# Edits to a minibinder against a bacterial ASCH domain-containing protein

Target, a bacterial ASCH domain-containing protein: MKKQVLYLTVSRYWFDLIAQGIKKSDFRDMSVYWYRKLWNDIGDPRHYDEVVIRNGYSAISPTIRLEYEGVKLTHAQTMVNYPDGTILIPGSSYRIGLGNILEIKNWHGPLIHPKKKRPVFLKDIVRK

Starting minibinder: DDFLDNMSEENLEEFLELVAFDPYYKPSKSAKKFLKAYKKAKKKNKGKLTEKEIIRIAKKIAKQ

Predicted complex (target, then binder):
């Protein structure tokens, strides 16, 4: 049987956290594009076997292949803790479950001296 | 690098969603050129063309 694969592109910051097993969910806004990708025509979640996280669109871009653990609709603000801080995921969002890492390609470890920390702070969501 | 040479329309759609949602994603120089062309084409054709048609126009402009 042919596996169904969801492709997601992320920035290097998030890619490194997923590759280290620290980040176990990926969040997307409830746009027409993501609705179409994650939900079928009758409003049920689409089936995927695996998810591939990409840090770029080229053939040599780093990738992580993981088991797909479904999609959930968040109904309220969700706080997610990461090593560099807590982010607030606003209101209704799609939460994509990232399962066991099956394969990592073209990744040479996390940035040792990142030029800039990249947290999404709570204050960026709540009325400042 | 030429961002457009390896990009399907589906990947261009995801790219547009990604840059709108993730402030930490840093597009390449050629991807920024496409993004500028897309914004211009969308402003000119909003309500007249589908999103895919706007993407095709932007792709042609960015390849000039």
């Amino acid at each position: 049987m042919k596996k169904q694969v969801l492709y997601l592109t992320v920035s290097r910051y998030w890619f490194d956290l997923i590759a280290q097993g620290i980040k176990k969910s990926d969040f997307r806004d409830m746009s027409v594009y993501w609705y179409r990708k994650l939900w079928n025509d009758i409003g049920d979640p689409r089936h995927y076997d695996e998810v591939v996280i990409r840090n770029g669109y080229s053939a040599i871009s780093p990738t992580i292949r993981l088991e797909y653990e479904g999609v959930k609709l968040t109904h309220a603000q969700t706080m997610v803790n990461y090593p560099d801080g807590t982010i607030l995921i606003p209101g209704s969002s799609y939460r994509i479950g990232l399962g066991n890492i099956l394969e990592i390609k073209n990744w040479h470890g996390p940035l040792i001296h990142p030029k800039k920390k990249r947290p999404v702070f709570l204050k960026d969501i709540v009325r400042k | 690098d030429d961002f457009l040479d390896n990009m399907s329309e589906e990947n261009l759609e995801e790219f547009l969603e990604l840059v709108a949602f993730d402030p930490y994603y840093k597009p390449s120089k050629s991807a920024k050129k496409f993004l500028k062309a897309y914004k211009k084409a969308k402003k000119k054709n909003k309500g007249k063309l589908t999103e895919k048609e706007i993407i095709r126009i932007a792709k042609k402009i960015a390849k000039q």

All structures and outcomes described here were computed from models of the bound complex, and none was measured.

## The first helix and its flanking loops

E14R was predicted to destabilize the complex severely. The binder's E14, in its first helix, had hydrogen-bonded to the target's T9, backbone included, and to Y57. It had also lain against T9, Y33, W34 and Y57 and formed a salt bridge with R54. With arginine there, the binder could not be placed reliably. A longer, positive side chain probably suited neither the hydrogen bonds nor the nearby target arginine, and the starting design remained the running best.

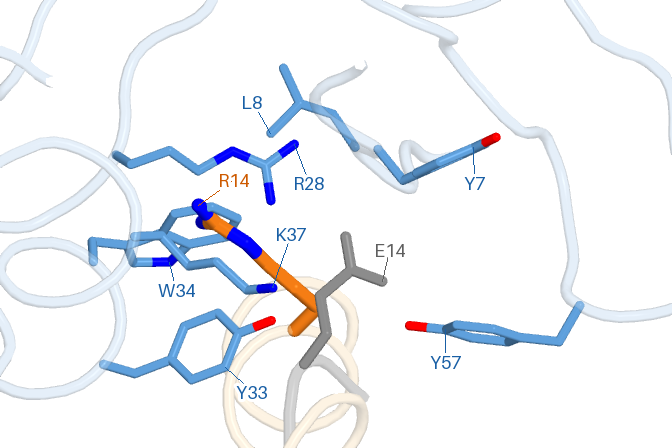
E14R is laid onto the earlier pose near the target's Y33, W34 and Y57, with the old side chain gray, the new one orange and target residues blue. Dashes in these pictures mark polar contacts in a single prediction; the description keeps to bonds found in a majority of the models.

With E17T+F21I, computed binding went down. The binder's E17 had hydrogen-bonded to the target's S31 and rested on Y33, though close to the like-charged D29, while T17 made no lasting contact. Binder F21 had covered the target's F27, R28 and D29, whereas I21 lay against S11. The binder shifted, its D22 reaching the target's S11 and R12 and its E10 leaving K37 for Y33. The shorter side chains may have fitted this surface less well, but their effects could not be separated.

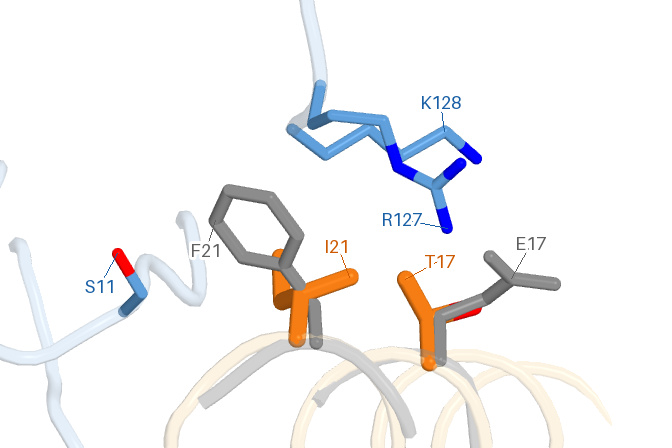
E17T+F21I is shown with the old binder laid onto the new pose, beside the target's S11, R127 and K128.

K26I was disfavored by the calculation. The binder's K26, a loop residue, had no persistent partner, and isoleucine came to rest against the target's K117. At the other end of the interface, binder F3 replaced M7 against the target's Y57, and binder E13 lost its salt bridge to R36. The new contact apparently did not make up for these changes or for putting a branched hydrophobe in the loop.

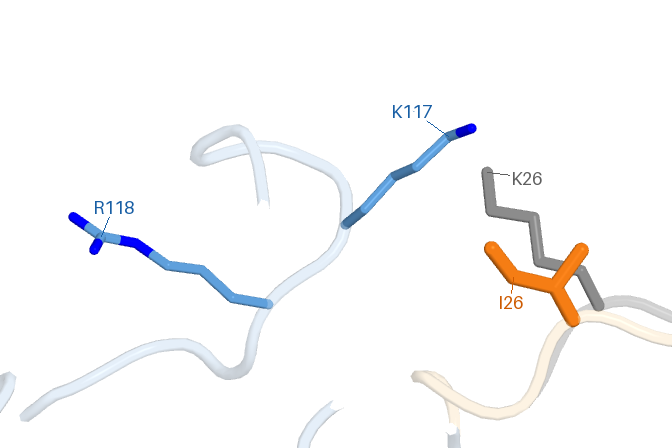
K26I is shown with the target's K117 and R118.

F3M was predicted to diminish binding. Both phenylalanine and methionine, in the binder's N-terminal loop, only grazed the target's Y57, so the contacts did not explain the loss.

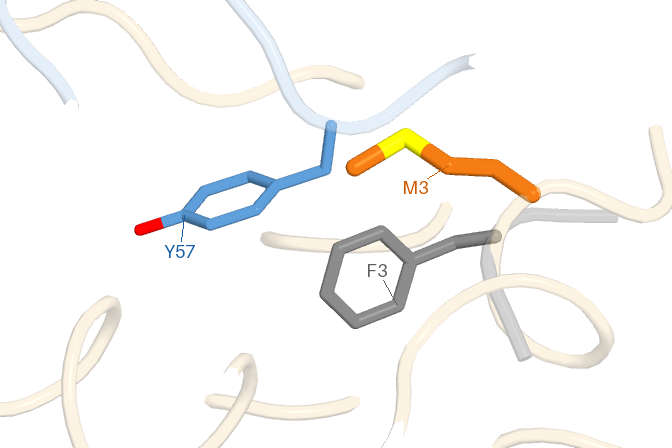
F3M is shown with the target's Y57.

Computed binding fell sharply with E17L+Y24E. The binder's E17 had supplied the hydrogen bond to the target's S31, and its Y24 had lain on the target's P119 and V120. The variant had no trustworthy bound arrangement. Leucine cannot make that side-chain hydrogen bond, and glutamate is a poor partner for proline and valine, so either edit or both could have been responsible.

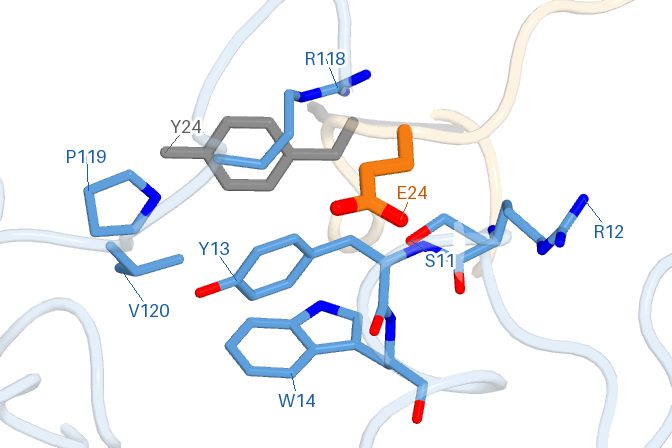
Y24E is laid onto the earlier pose among the target's Y13, W14, P119 and V120.

E10D+L49K was predicted to stabilize the complex, and it became the running best. The binder's E10 had leaned on the target's K37 and formed a salt bridge with it. The shorter D10 kept the salt bridge while packing against the target's Y33 and hydrogen-bonding to it. Binder position 49 stayed clear of the target as either leucine or lysine. Beyond the first helix, binder D22 gained a hydrogen bond to the target's S11, and binder P23 and Y24 met L122 and Y13, respectively. A closer fit of the aspartate was a plausible cause, although neither edit was tested alone.

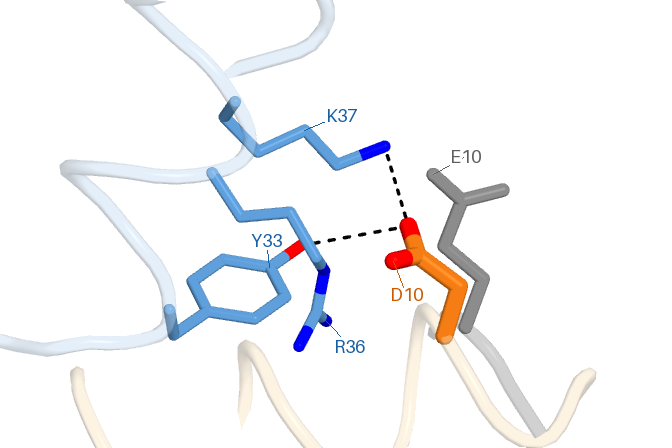
E10D is shown with the target's Y33, R36 and K37.

The calculation strongly disfavored N11V+E14K. The binder's N11 had hydrogen-bonded to the target's R54 and touched Y57, and in the running best E14 formed salt bridges with both R28 and R54. No dependable pose emerged for the variant. As with E14R, a positive charge facing target arginines was a likely problem, though losing the asparagine may have added to it.

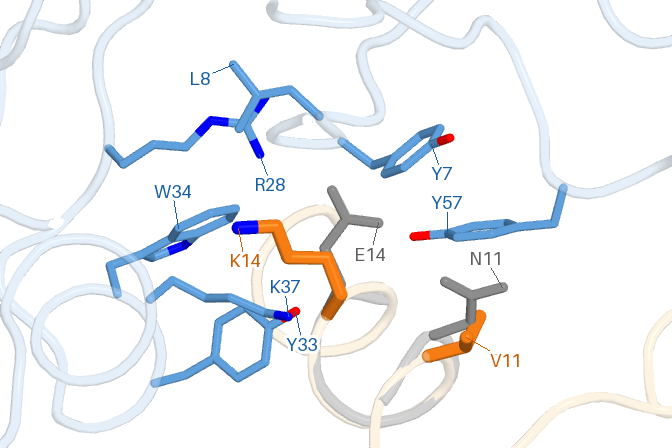
N11V+E14K is laid onto the earlier pose near the target's R28, Y33, W34 and Y57.

K26R left computed binding about where it was. Neither side chain held on to the target, and the contact between binder P23 and the target's L122 disappeared at no evident cost. Set beside K26I, this suggested that the binder loop accommodated a long, positive residue more readily than a hydrophobic one.

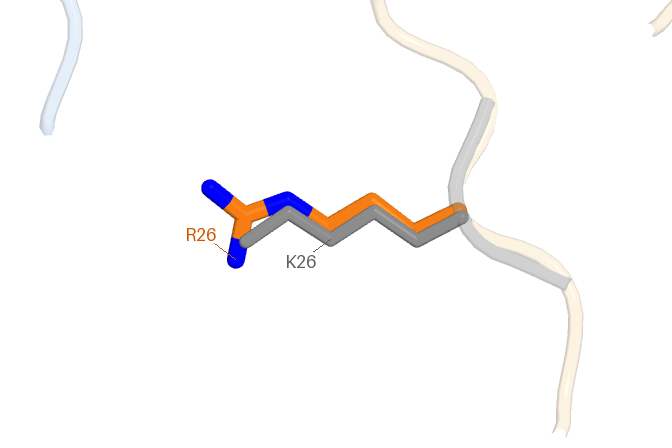
K26R is shown with no target residue close enough to draw.

M7L+L18Q was neither favored nor disfavored. The binder's M7 had rested on the target's Y57, and L7 lost that contact. Binder L18 had lain against the target's T9, whereas Q18 packed against Y57 and hydrogen-bonded to it. The pose moved, bringing binder D2 to the target's S58 and A59 and taking binder D10 away from Y33 and K37. Gains and losses seemed to cancel, and the edits were not kept.

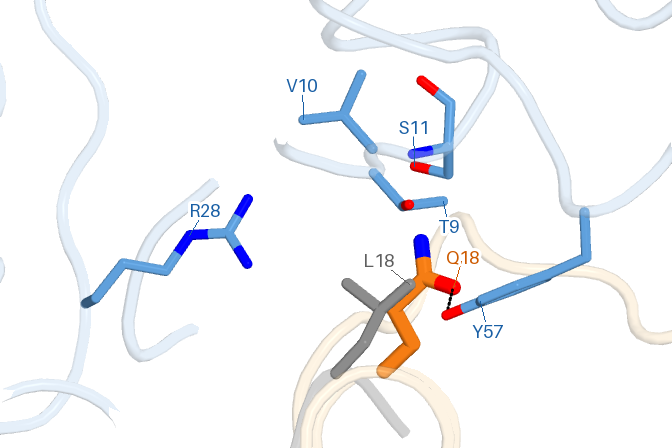
L18Q is shown with the target's T9, S11, R28 and Y57.

## The second helix and the contacts around the target's Y33 and Y57

N45Y made no appreciable difference to predicted binding. Position 45, in the binder's second helix, had no regular contact with the target before or after the edit, so the aromatic ring presumably had nothing there to bury itself against.

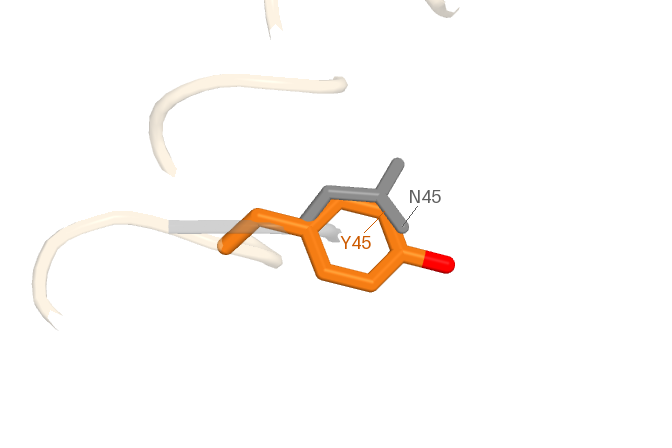
N45Y is shown with no target residue within drawing range.

With E14L, computed binding went down steeply. In place of the glutamate's hydrogen bonds to the target's T9 and Y57 and its salt bridges to R28 and R54, there was no credible binding pose at all. Leucine brought no positive charge and might have suited the surrounding aromatic rings, so charge repulsion could not be the whole story at binder position 14. Taken together, the arginine, lysine and leucine variants pointed to a need for the carboxylate itself.

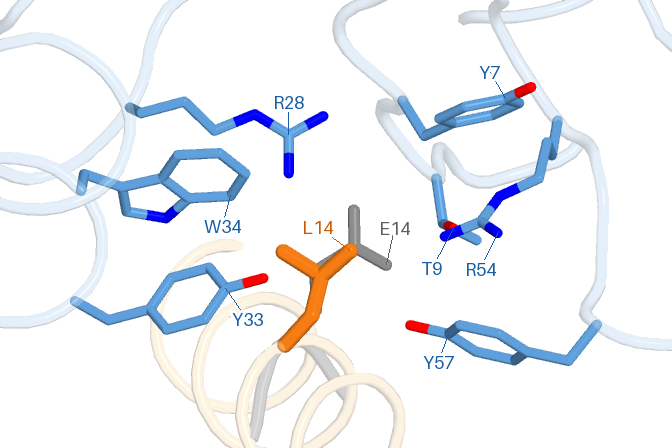
E14L is laid onto the earlier pose among the target's T9, R28, W34, R54 and Y57.

D10T+F15A was predicted to diminish binding. The binder's D10 had engaged the target's Y33 and K37, but T10 made only a backbone hydrogen bond with Y33. Binder A15 still touched the target's Y57 and kept the backbone hydrogen bond that F15 had made, though with much less side chain to offer. As the binder shifted, its D2 reached the target's S58 and A59, its N11 and E14 both let go of R54, and E14 stopped packing against Y57. The missing charge, the missing ring or both may have loosened the fit.

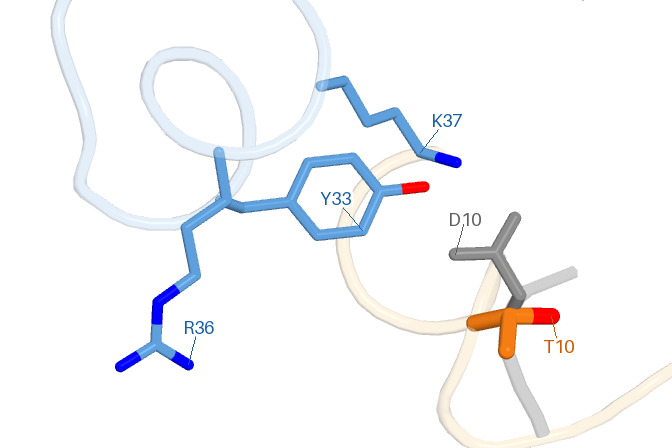
D10T is shown with the target's Y33, R36 and K37.

S8T was predicted to boost binding, and it joined E10D+L49K in the running best. Neither serine nor threonine at this binder loop position made a sustained contact with the target. The pose nevertheless changed: binder D2 hydrogen-bonded to the target's S58 and the backbone of A59, while binder D10 gave up its earlier contacts with Y33 and binder N11 its hydrogen bond to R54. The branched threonine may have acted indirectly, by shaping the loop. The D2 contacts were not a sufficient explanation, since they had also appeared with M7L+L18Q and D10T+F15A.

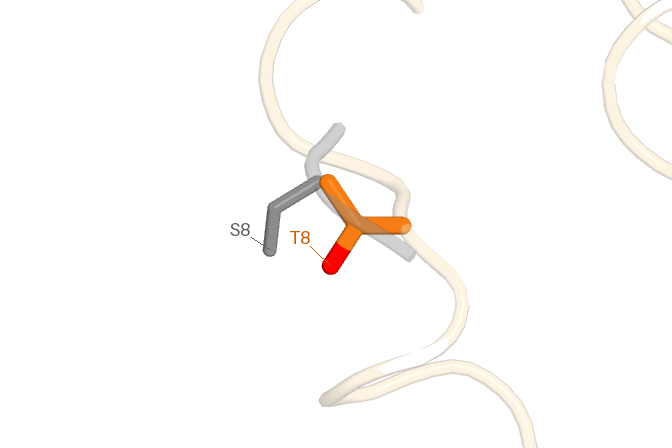
S8T is shown with no target residue near enough to draw.

## Binder positions 26, 35 and 45

On this new background, K26R+N45Y left predicted binding essentially unchanged. Neither binder position had a stable partner on the target before or after, matching what each edit had shown separately.

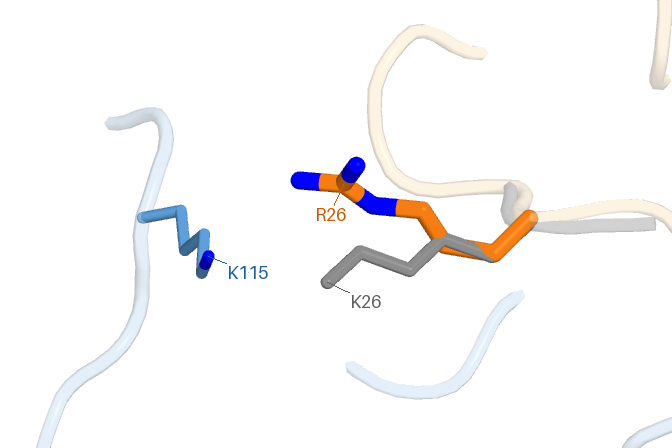
K26R is shown with the target's K115.

The calculation was indifferent to L35A. Leucine and alanine at this site in the binder's second helix both stayed off the target, so trimming the side chain removed nothing from the interface.

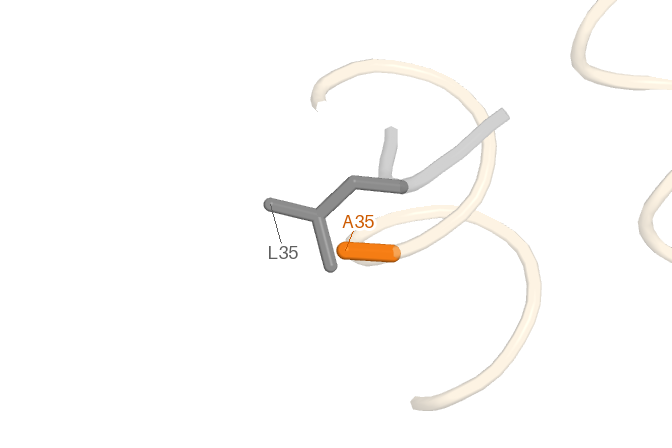
L35A is shown with no target residue close enough to include.

Tried alone on the running best that now carried T8, K26R again had little effect on computed binding. Arginine preserved the binder loop's positive charge and, like lysine, found no lasting target partner.

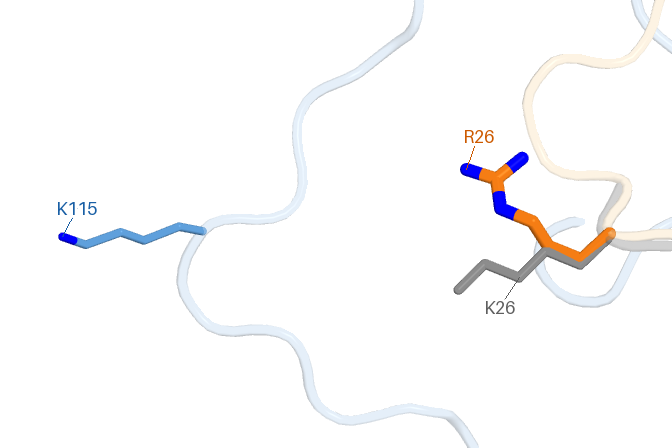
K26R is shown near the target's K115.

N45Y alone on the same background was also neutral in the calculation. The binder's tyrosine, like the asparagine it replaced, did not engage the target, and the running best stood.

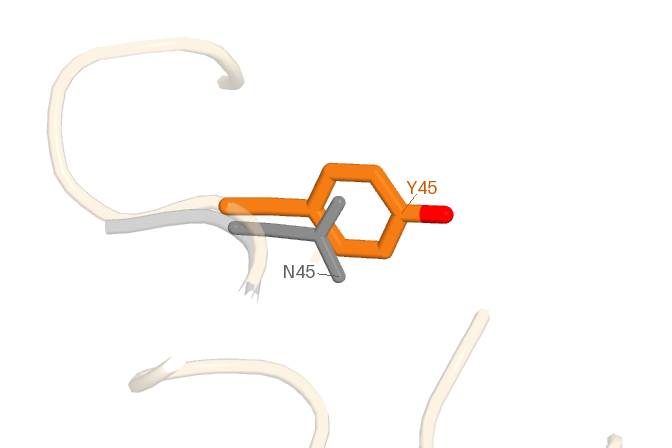
N45Y is shown with no target residue in range.

## The interface as a whole

The best design carried S8T+E10D+L49K. Its computed binding was far better than that of the starting design, and its interface was predicted with confidence.

Final minibinder: DDFLDNMTEDNLEEFLELVAFDPYYKPSKSAKKFLKAYKKAKKKNKGKKTEKEIIRIAKKIAKQ

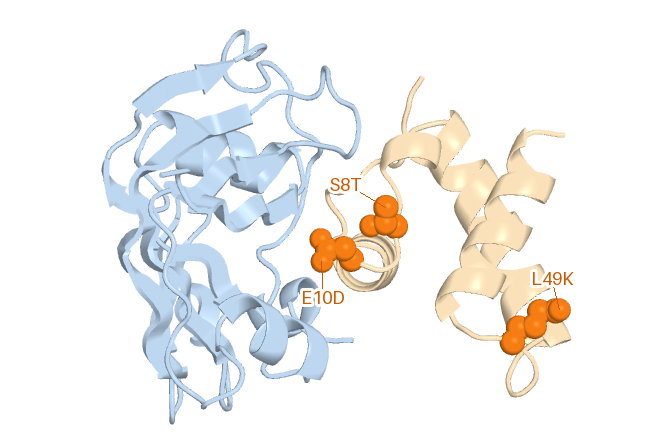
The whole final complex is shown with the target pale blue, the binder pale orange and the side chains that differ from the start as orange spheres.

Above all, the predictions favored glutamate at binder position 14. In the final model it hydrogen-bonded to the target's T9 and Y57, lay against T9, Y33 and W34, and paired with R28. Every variant that replaced it, whether with a positive or a hydrophobic residue, lost a reliable pose. The models also favored an acid at binder position 10, facing the target's K37, with aspartate in the best design, and threonine over serine at position 8.

The target's Y57 was the other focus, surrounded by binder F3, M7, N11, F15 and L18 and hydrogen-bonded by N6 and the backbone of F15. Aromatic residues at 3 and 15 appeared worth keeping, whereas leucine at 7 and glutamine at 18 were tolerated together. At the far end, binder E17 hydrogen-bonded to the target's W34, D22 to S11 and W14, and binder Y24 and Y25 covered the target's Y13, W14 and S11. The calculations leaned toward retaining the acid at 17 and the rings at 21 and 24, although these were only changed in pairs and F21 had no lasting contact in the final model.

The predictions argued against isoleucine at binder position 26 and offered nothing for the edits at 35 and 45. What they favored for this target was a binder with well-placed acids facing its R28 and K37, and aromatic and aliphatic side chains gathered around its Y57.